A binding site that mixes exposed hydrocarbon with charged side chains poses two chemical problems at once. A binder has to cover the greasy patches, and it has to repay every polar group it strips of water with a hydrogen bond or an opposite charge. Our target, a DsrE family protein from Bacteroidota, presents such a surface, and we approach it with a 63-residue minibinder. Every structure and outcome here is a computer model's prediction, not a laboratory measurement.

The target sequence: MKKFLFLVAVILLSSNLYSQLPPYLEGKLIYPVLNFHPFMGVIKTENTSLTYNEDIEYKVVIDVYDRIKDSTQINDALREAARTYNLNVANGVPAEKLKMAVVVHGGACQAILDDATYQDKYGVPNPNIPLIARMSEDGVKFYVCAQSIGILQIPRESLAPQIEVSLSAKTALITLDQMGYSYLNVNED

The starting binder: GMTLEEAEQLLEYFYSIMDESVEKGKLGASNLSDDEIDLLFDALDVVASGQDGDDSSRRRFFF

Predicted starting complex, target first:
Amino acid sequence: MKKFLFLVAVILLSSNLYSQLPPYLEGKLIYPVLNFHPFMGVIKTENTSLTYNEDIEYKVVIDVYDRIKDSTQINDALREAARTYNLNVANGVPAEKLKMAVVVHGGACQAILDDATYQDKYGVPNPNIPLIARMSEDGVKFYVCAQSIGILQIPRESLAPQIEVSLSAKTALITLDQMGYSYLNVNED
Amino acid sequence: GMTLEEAEQLLEYFYSIMDESVEKGKLGASNLSDDEIDLLFDALDVVASGQDGDDSSRRRFFF
Repeated sequence: MKKFLFLVAVILLSSNLYSQLPPYLEGKLIYPVLNFHPFMGVIKTENTSLTYNEDIEYKVVIDVYDRIKDSTQINDALREAARTYNLNVANGVPAEKLKMAVVVHGGACQAILDDATYQDKYGVPNPNIPLIARMSEDGVKFYVCAQSIGILQIPRESLAPQIEVSLSAKTALITLDQMGYSYLNVNED
Repeated sequence: GMTLEEAEQLLEYFYSIMDESVEKGKLGASNLSDDEIDLLFDALDVVASGQDGDDSSRRRFFF
């Protein structure tokens, strides 16, 4: 009994290291703007090509549809949207010149619930809220697909306050494309 | 892959659960897991296509 409990305790303690950066990256990462998760980091790199070009409008739309895998953690696709913001700033794009939109649909709609609604379902405050609030303060626009929240029967009043409702992800992506936004898919599936 | 009949049965089941939750003043998806929400969207795609689903094709009709 005691040896088994000790072994389980050791296993549980080592699982905490599973979400950390590999040791060989320590001291090699920068976080130009966003630092809500270690994997938002950018590896310091000198003398690169395709750097900031002042004649280009840097507009990007991030497609986010991956469901929550761990309700206590920032959604993986939202984390990658944040890293994409950091990558552009690290590439020399002035933050005020970067225009980012995030389009949320499918199961990812659960990640943008307000704290009260998220806590009622998952038993914890929404870990995405501080990230969404900060990115919105930096000018990032968050859009949700009304088709998705209609399908899931999510009232728009239950969403984080920064979320704007679009008719659909498809029409939002088409509109942003016509406005000159480059499309990026950061979902695993 | 999910058959058309399975998709129709899943949708009927999931919407009965969500309707009951809303009648009780809760979020529609309150009693659906994130895995079940994925399955709901997969079932919607199957029904919308009118044919059995497979893993190589995702239409996302409802986005």

The binder meets the target through two helices, the loop between them and a tail ending in phenylalanines. In each round, a script makes one or more substitutions in the best binder so far, which we call the incumbent.

Round 1 puts serine in place of Phe62, a tail residue that rests against the target's Ile151. The predicted hold on the target is neither tighter nor looser, and the incumbent stays. Ser62 hydrogen bonds to the target's Lys170 through both side chain and backbone, so polar contacts may make up for the missing ring.

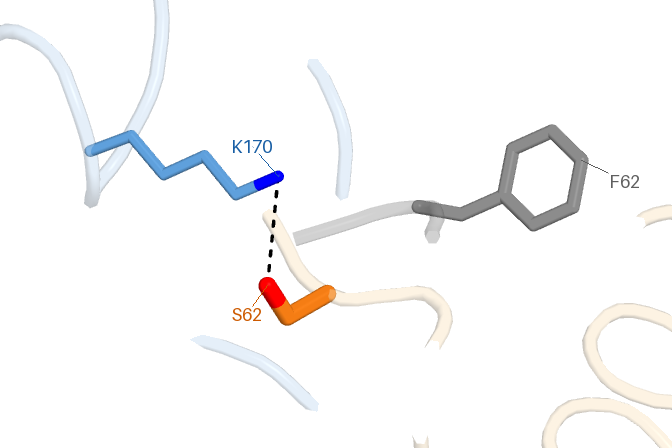
Serine in place of Phe62 near the target's Lys170, with the old binder overlaid on the new pose; in close-ups, old side chains are gray, new ones orange and target residues blue. Only one of the repeated predictions is pictured each time, with dashes for its possible hydrogen bonds; the description keeps to bonds found in a majority of the models.

Round 2 tries glutamate in place of Asp34, glutamine in place of Phe41 and valine in place of Arg60. In the second helix, Asp34 lies against the target's Arg67 and hydrogen bonds to its Tyr122, while Phe41 covers its Gly106, Ile151 and Leu152. Arg60, in the tail, touches the target's Tyr65. The combination seems to diminish predicted affinity and is dropped. No reliable pose emerges. A polar amide on a greasy patch is one plausible cost, but we cannot separate the three effects.

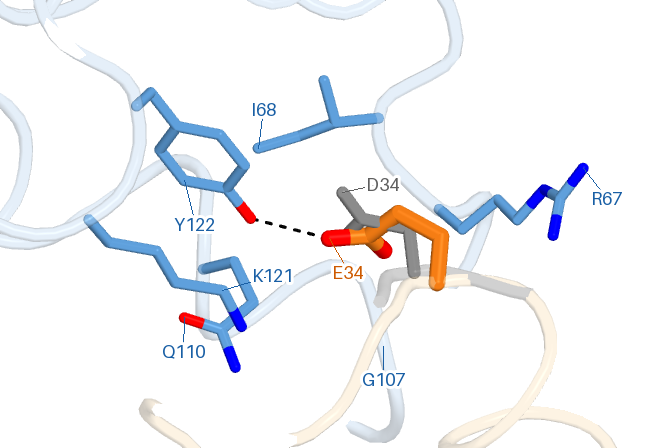
Glutamate in place of Asp34, with the target's Arg67, Gln110, Lys121 and Tyr122.

Round 3 has aspartate in place of Leu32, leucine in place of Asp35 and valine in place of Leu40. The backbone of loop residue Leu32 bonds to the target's Lys121; in the second helix, Asp35 forms a salt bridge with the target's Arg67, and Leu40 grazes its Ile151. Introduced together, these are a large setback for predicted binding, and the incumbent stands. The binder's placement becomes uncertain, so contacts cannot tell us why.

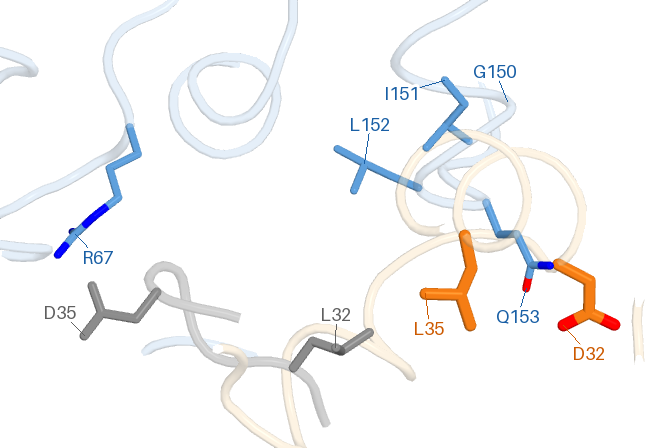
Aspartate in place of Leu32 and leucine in place of Asp35, overlaid on the earlier pose, with the target's Arg67, Ile151 and Leu152.

Round 4 places glycine alone in place of Asp34, the partner of the target's Arg67 and Tyr122. The computed verdict is that binding worsens, and we discard the variant. The model cannot dock it convincingly. Glycine has no side chain to accept a hydrogen bond and tends to loosen helices; either could matter.

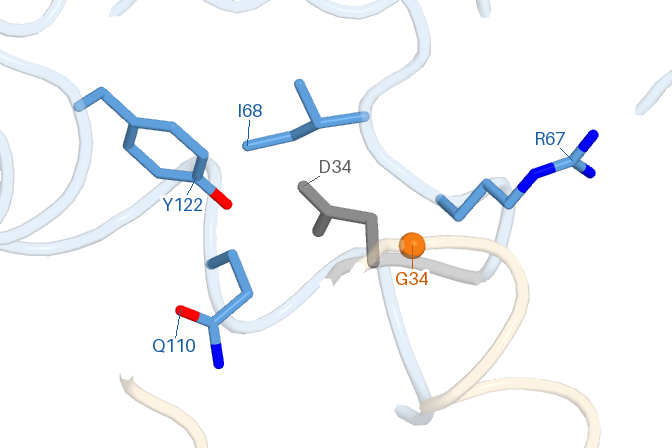
Glycine in place of Asp34, with the target's Arg67, Ile68, Gln110 and Tyr122.

Round 5 combines glutamine in place of Leu32, leucine in place of Phe62 and arginine in place of Phe63. Leu32 bonds through its backbone to the target's Lys121, and Phe62 touches its Ile151. Phe63 lies on the target's His105 and Gly106, making backbone bonds to its Ala169 and Lys170. Predicted affinity is lower than the incumbent's, so nothing carries forward. There is no trustworthy pose, though an arginine near the target's Lys170 might be repelled.

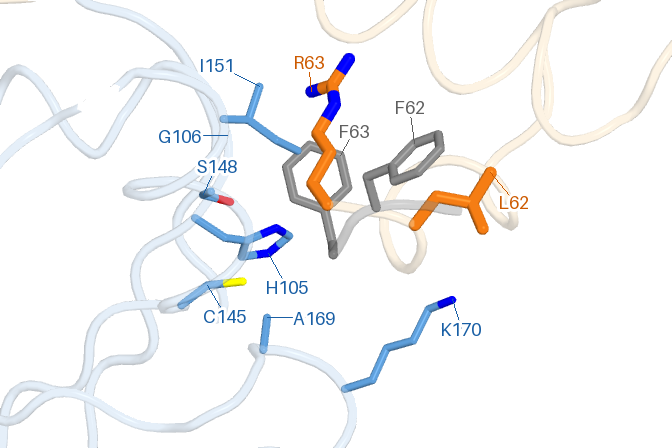
Arginine in place of Phe63 and leucine in place of Phe62, with the target's His105, Ile151, Ala169 and Lys170.

Round 6 isolates glutamine in place of Leu32, whose backbone bonds to the target's Lys121. The modelled hold is about as tight as before, and Leu32 stays. The bond survives, as a backbone contact readily can. This suggests that the tail substitutions account for the loss in round 5.

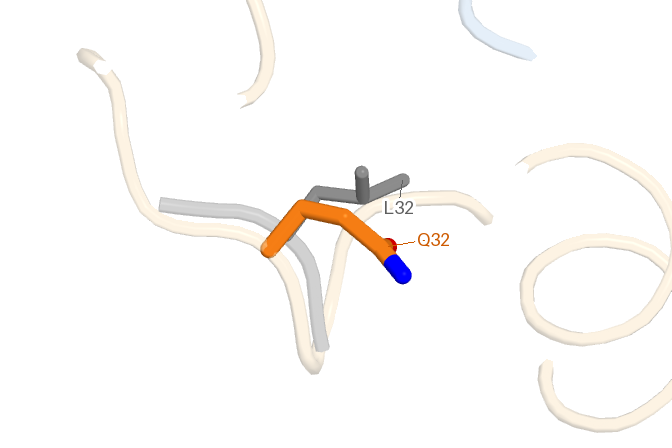
Glutamine in place of Leu32, with no target residue close enough to draw.

Round 7 uses glutamine in place of Asp34, glutamine in place of Asp35 and tyrosine in place of Asp38. All three aspartates meet the target's Arg67, the latter two through salt bridges. The set seems to diminish predicted affinity sharply and is rejected. No dependable pose results. Probably the arginine needs negative charge opposite it, although we cannot rank the individual acids.

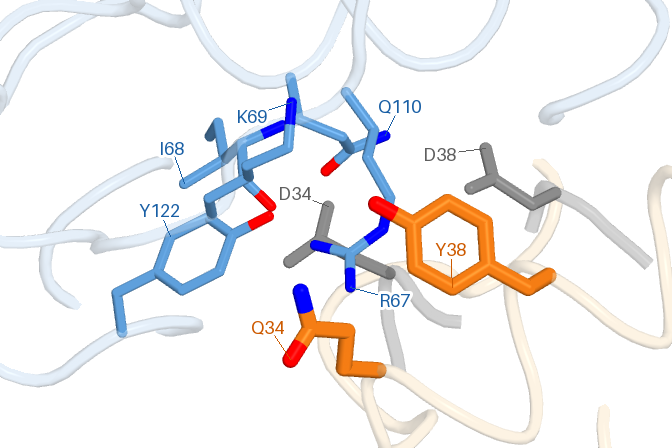
Glutamine in place of Asp34 and tyrosine in place of Asp38, overlaid on the earlier pose, with the target's Arg67, Lys69 and Tyr122.

Round 8 puts lysine in place of Ser30, a loop residue that only brushes the target's Lys121. Introduced into this binder, lysine is a large improvement for predicted binding, and the variant becomes the incumbent. Lys30 forms a salt bridge with the target's Asp120 and a hydrogen bond to that residue's backbone, while binder Leu27 gains contact with the target's Lys121. The long, positive side chain apparently reaches a partner that serine cannot.

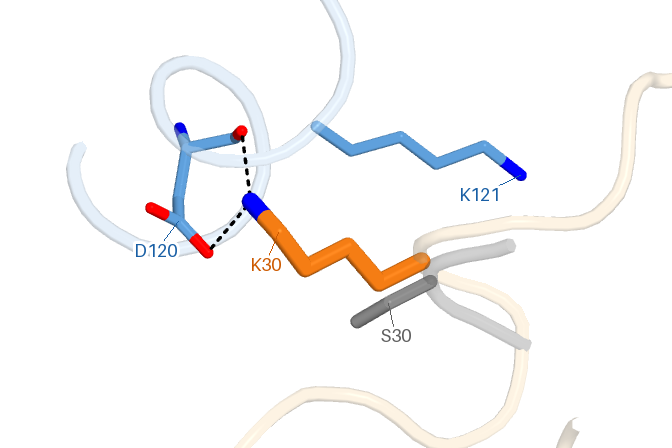
Lysine in place of Ser30, with the target's Asp120 and Lys121.

Round 9 tries proline in place of Asp34, which still touches the target's Arg67 and bonds to its Tyr122. Binding is computed to worsen greatly, so Asp34 remains. The model finds no convincing arrangement. Proline constrains the backbone and, like glycine, removes the carboxylate, which points to a need for aspartate's particular contacts.

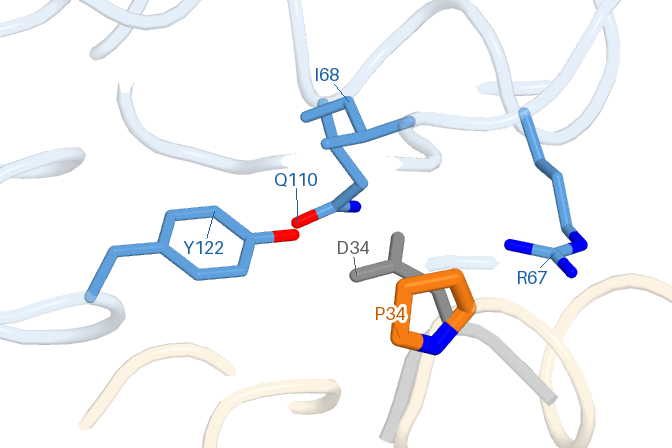
Proline in place of Asp34, with the target's Arg67, Ile68, Gln110 and Tyr122.

Round 10 brings serine in place of Ala29, glutamate in place of Lys30 and serine in place of Phe62. The backbone of loop residue Ala29 bonds to the target's Lys121, Lys30 pairs with its Asp120, and Phe62 now rests on its His105 and Lys170. Predicted affinity is similar to that of the incumbent, which we keep. Glu30 sits near the like-charged Asp120, but binder Lys26 takes over the salt bridge, and Ser29 adds bonds to the target's Gln110 and Leu152. These gains may offset the charge reversal; evidently Lys30 is not indispensable.

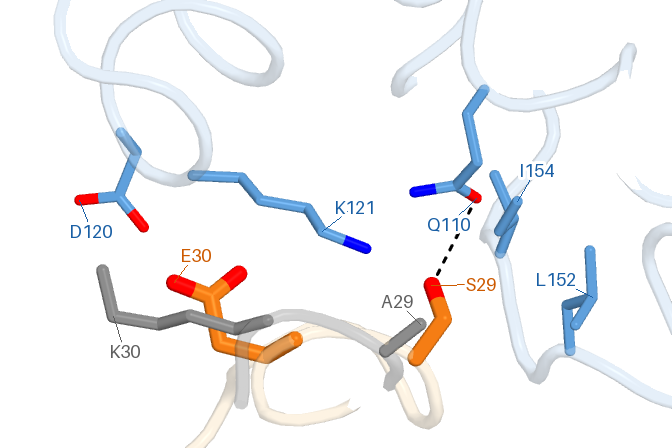
Serine in place of Ala29 and glutamate in place of Lys30, with the target's Gln110, Asp120, Lys121 and Leu152.

Round 11 has methionine in place of Phe62, the ring against the target's His105 and Lys170. The predicted hold neither tightens nor loosens, and the incumbent continues. Met62 touches the target's Gly106 and makes a backbone bond to its Ser148. The tail seems able to settle in several comparable ways.

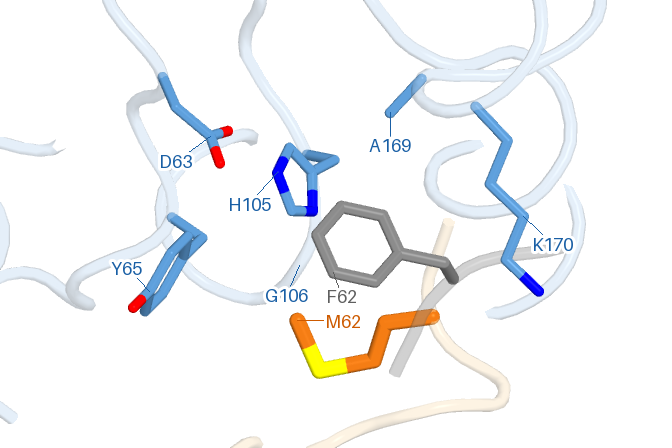
Methionine in place of Phe62, with the target's His105, Gly106, Ala169 and Lys170.

Round 12 introduces leucine in place of Ala29, asparagine in place of Asp35 and lysine in place of Leu40. The originals respectively bond to the target's Lys121, pair with its Arg67 and skim its Ile151. The trio seems to diminish predicted affinity greatly and is set aside. With the pose unresolved, crowding at position 29 and a less negative second helix are only conjectures.

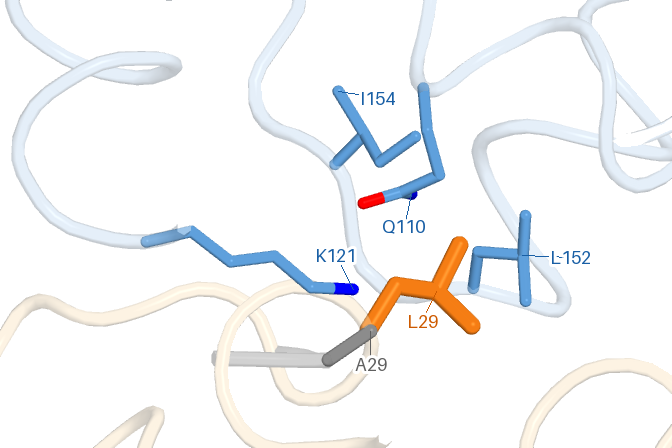
Leucine in place of Ala29, overlaid on the earlier pose, with the target's Gln110, Lys121, Leu152 and Ile154.

Round 13 puts methionine in place of Lys26, a loop residue at the fringe of the target's Asp120. In this binder, it is a neutral change for predicted binding, and Lys26 stays. Met26 makes no lasting target contact. Presumably little is lost because Lys30 already serves that aspartate.

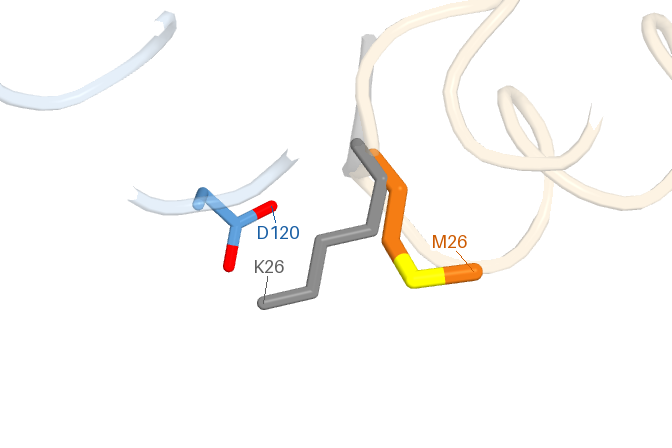
Methionine in place of Lys26, with the target's Asp120.

Round 14 combines glutamine in place of Ala29, tyrosine in place of Phe61 and tyrosine in place of Phe63. Ala29 bonds through its backbone to the target's Lys121, Phe61 has no steady partner, and Phe63 now touches the target's Ile151. The computed verdict is much worse binding, so the incumbent holds. Gln29 bonds to the target's Gln110 and Lys121, and Tyr63 lies on its His105, Ala169 and Lys170, yet binder Val22 and Leu27 lose packing. A bulky residue 29 may displace its neighbors, but the tyrosines could also contribute.

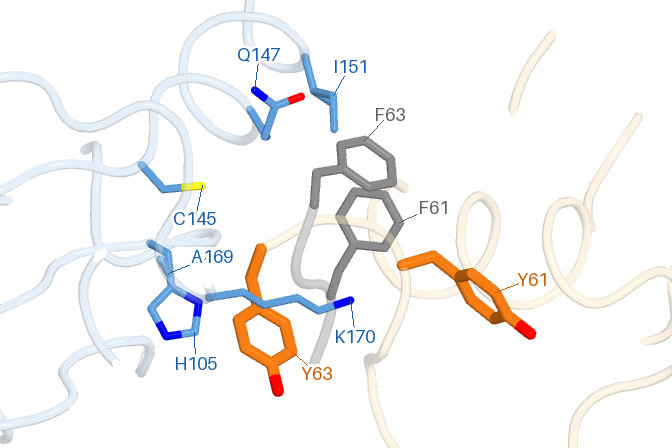
Tyrosine in place of Phe63 and of Phe61, with the target's His105, Ile151, Ala169 and Lys170.

Round 15 tries phenylalanine in place of Tyr15, serine in place of Ala29 and tyrosine in place of Phe61. Tyr15, in the first helix, hydrogen bonds to the backbone of the target's Ile151; Ala29 bonds to the target's Lys121, and Phe61 lacks a regular contact. Predicted affinity falls below the incumbent's, and the variant is dropped. Phe15 loses its contact, Ser29 adds a bond to the target's Gln110, and Tyr61 touches its Tyr65. These exchanges do not clearly explain the decline.

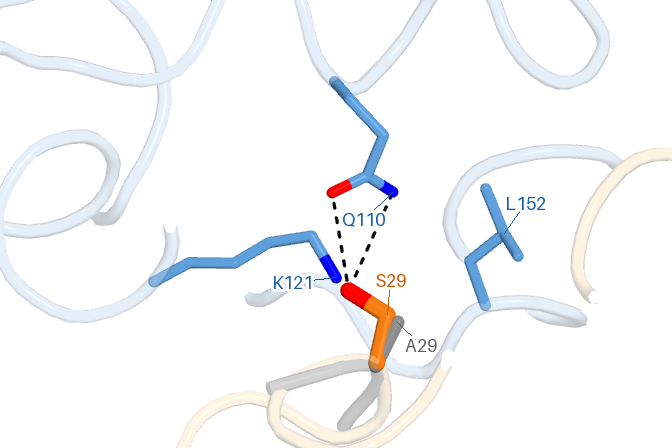
Serine in place of Ala29, with the target's Gln110, Lys121 and Leu152.

Round 16 repeats phenylalanine in place of Tyr15 and serine in place of Ala29, now with valine in place of Leu27. Tyr15 and Ala29 bond to the target's Ile151 and Lys121 as before, and Leu27 lies across its Leu113, Thr117, Lys121 and Ile154. The predicted hold is tighter, and all three substitutions enter the new incumbent. Phe15 again has no steady partner, and Val27 keeps only Thr117 and Ile154. However, Ser29 bonds to the target's Gln110, Gly28 and Ser29 both make backbone bonds to its Leu152, and Lys26 pairs with its Asp120. The smaller valine may let the loop seat closer, but the comparison with round 15 also differs at position 61, so credit remains shared.

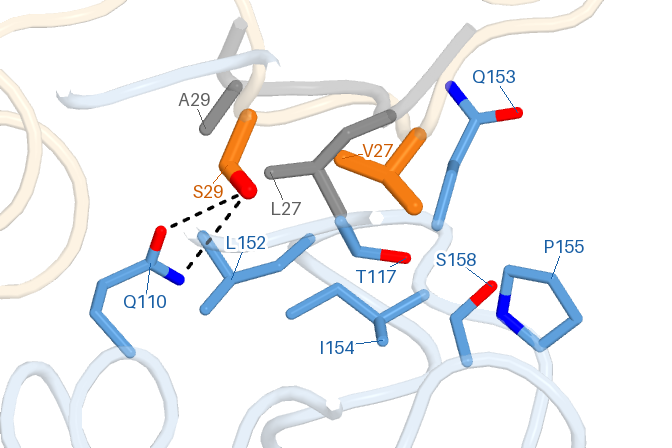
Valine in place of Leu27 and serine in place of Ala29, with the target's Gln110, Thr117, Leu152 and Ile154.

Round 17 returns to serine in place of Phe62, which here lightly touches the target's Cys145, Gln147 and Ser148. This seems to leave predicted affinity intact and is not adopted. Ser62 grazes the target's Lys170, and binder Phe63 trades the target's Ala169 and Lys170 for its Ile151, again suggesting an adaptable tail.

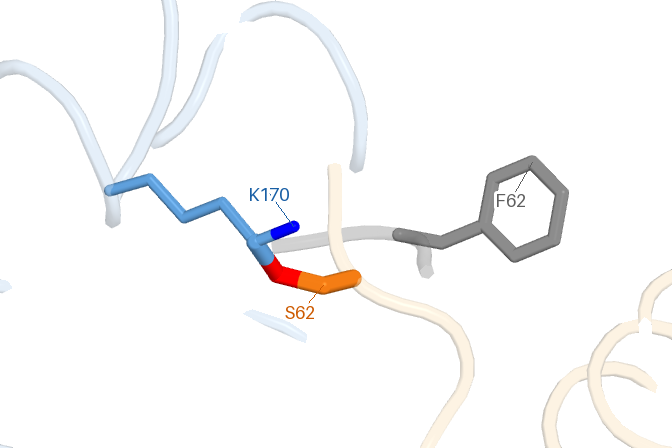
Serine in place of Phe62, with the target's Lys170.

Round 18 has glutamate in place of Asp35, tyrosine in place of Phe61 and serine in place of Phe62. Asp35 pairs with the target's Arg67, Phe61 brushes its Lys170, and Phe62 skims its Cys145, Gln147 and Ser148. Together they are a neutral change for predicted binding, leaving the incumbent in place. Glu35 hardly reaches Arg67, Tyr61 rests on the target's His105, and Ser62 grazes its Lys170. This salt bridge appears dispensable, at least while the negative charge and the other two aspartates remain.

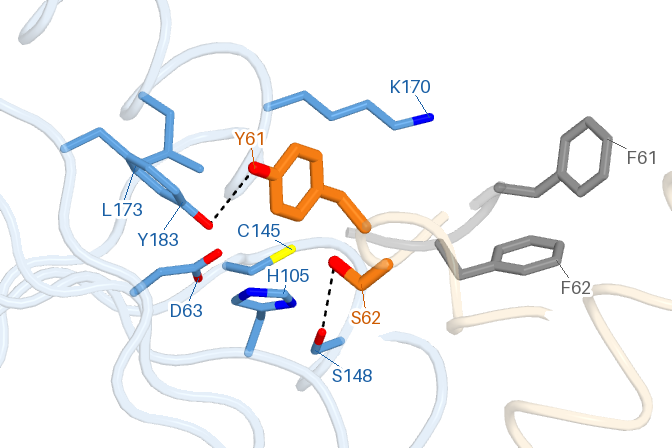
Serine in place of Phe62 and tyrosine in place of Phe61, with the target's His105, Cys145, Ser148 and Lys170.

The best design overall comes from round 16 and carries Phe15, Val27, Ser29 and Lys30. Its modelled interface is confident, and it is predicted to bind far better than the starting binder.

Its sequence: GMTLEEAEQLLEYFFSIMDESVEKGKVGSKNLSDDEIDLLFDALDVVASGQDGDDSSRRRFFF

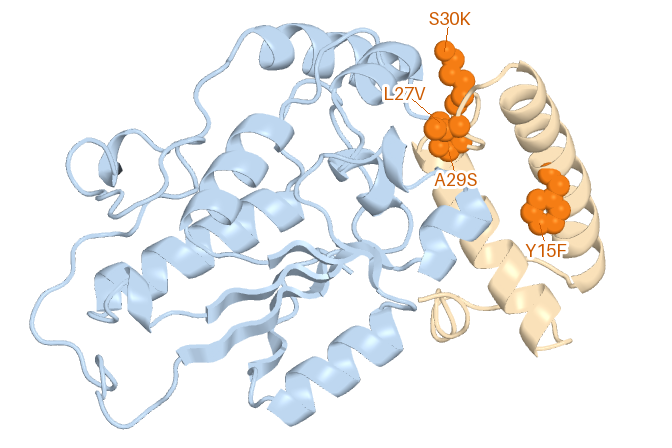
The whole final complex, with the target pale blue, the binder pale orange and side chains that differ from the start as orange spheres.

What does this target want? The predictions favor an acidic second helix facing the target's Arg67, with aspartates at binder positions 34, 35 and 38. Asp34, which also bonds to the target's Tyr122, has the strongest support, since glycine and proline each weaken predicted binding on their own. Alongside, the models place hydrophobic Met18, Ile37, Phe41 and Leu44 over the target's Ile151 and Leu152, though none is tested singly.

In the loop, the predictions favor lysine at position 30, facing the target's Asp120, the one substitution shown to help by itself. As part of a combination, they favor valine at 27 against the target's Thr117 and Ile154, and a small serine at 29 bonding to its Gln110, with Gly28 pairing backbone to backbone with its Leu152 and Gln153. Binder positions 26, 32 and 62 tolerate the single substitutions tried.

Above all, the predictions argue against replacing Asp34 or stripping negative charge from its helix. Bulky residues at 29, a polar residue at 41 and replacements for Phe63 also look worth avoiding, although that evidence comes only from combined substitutions.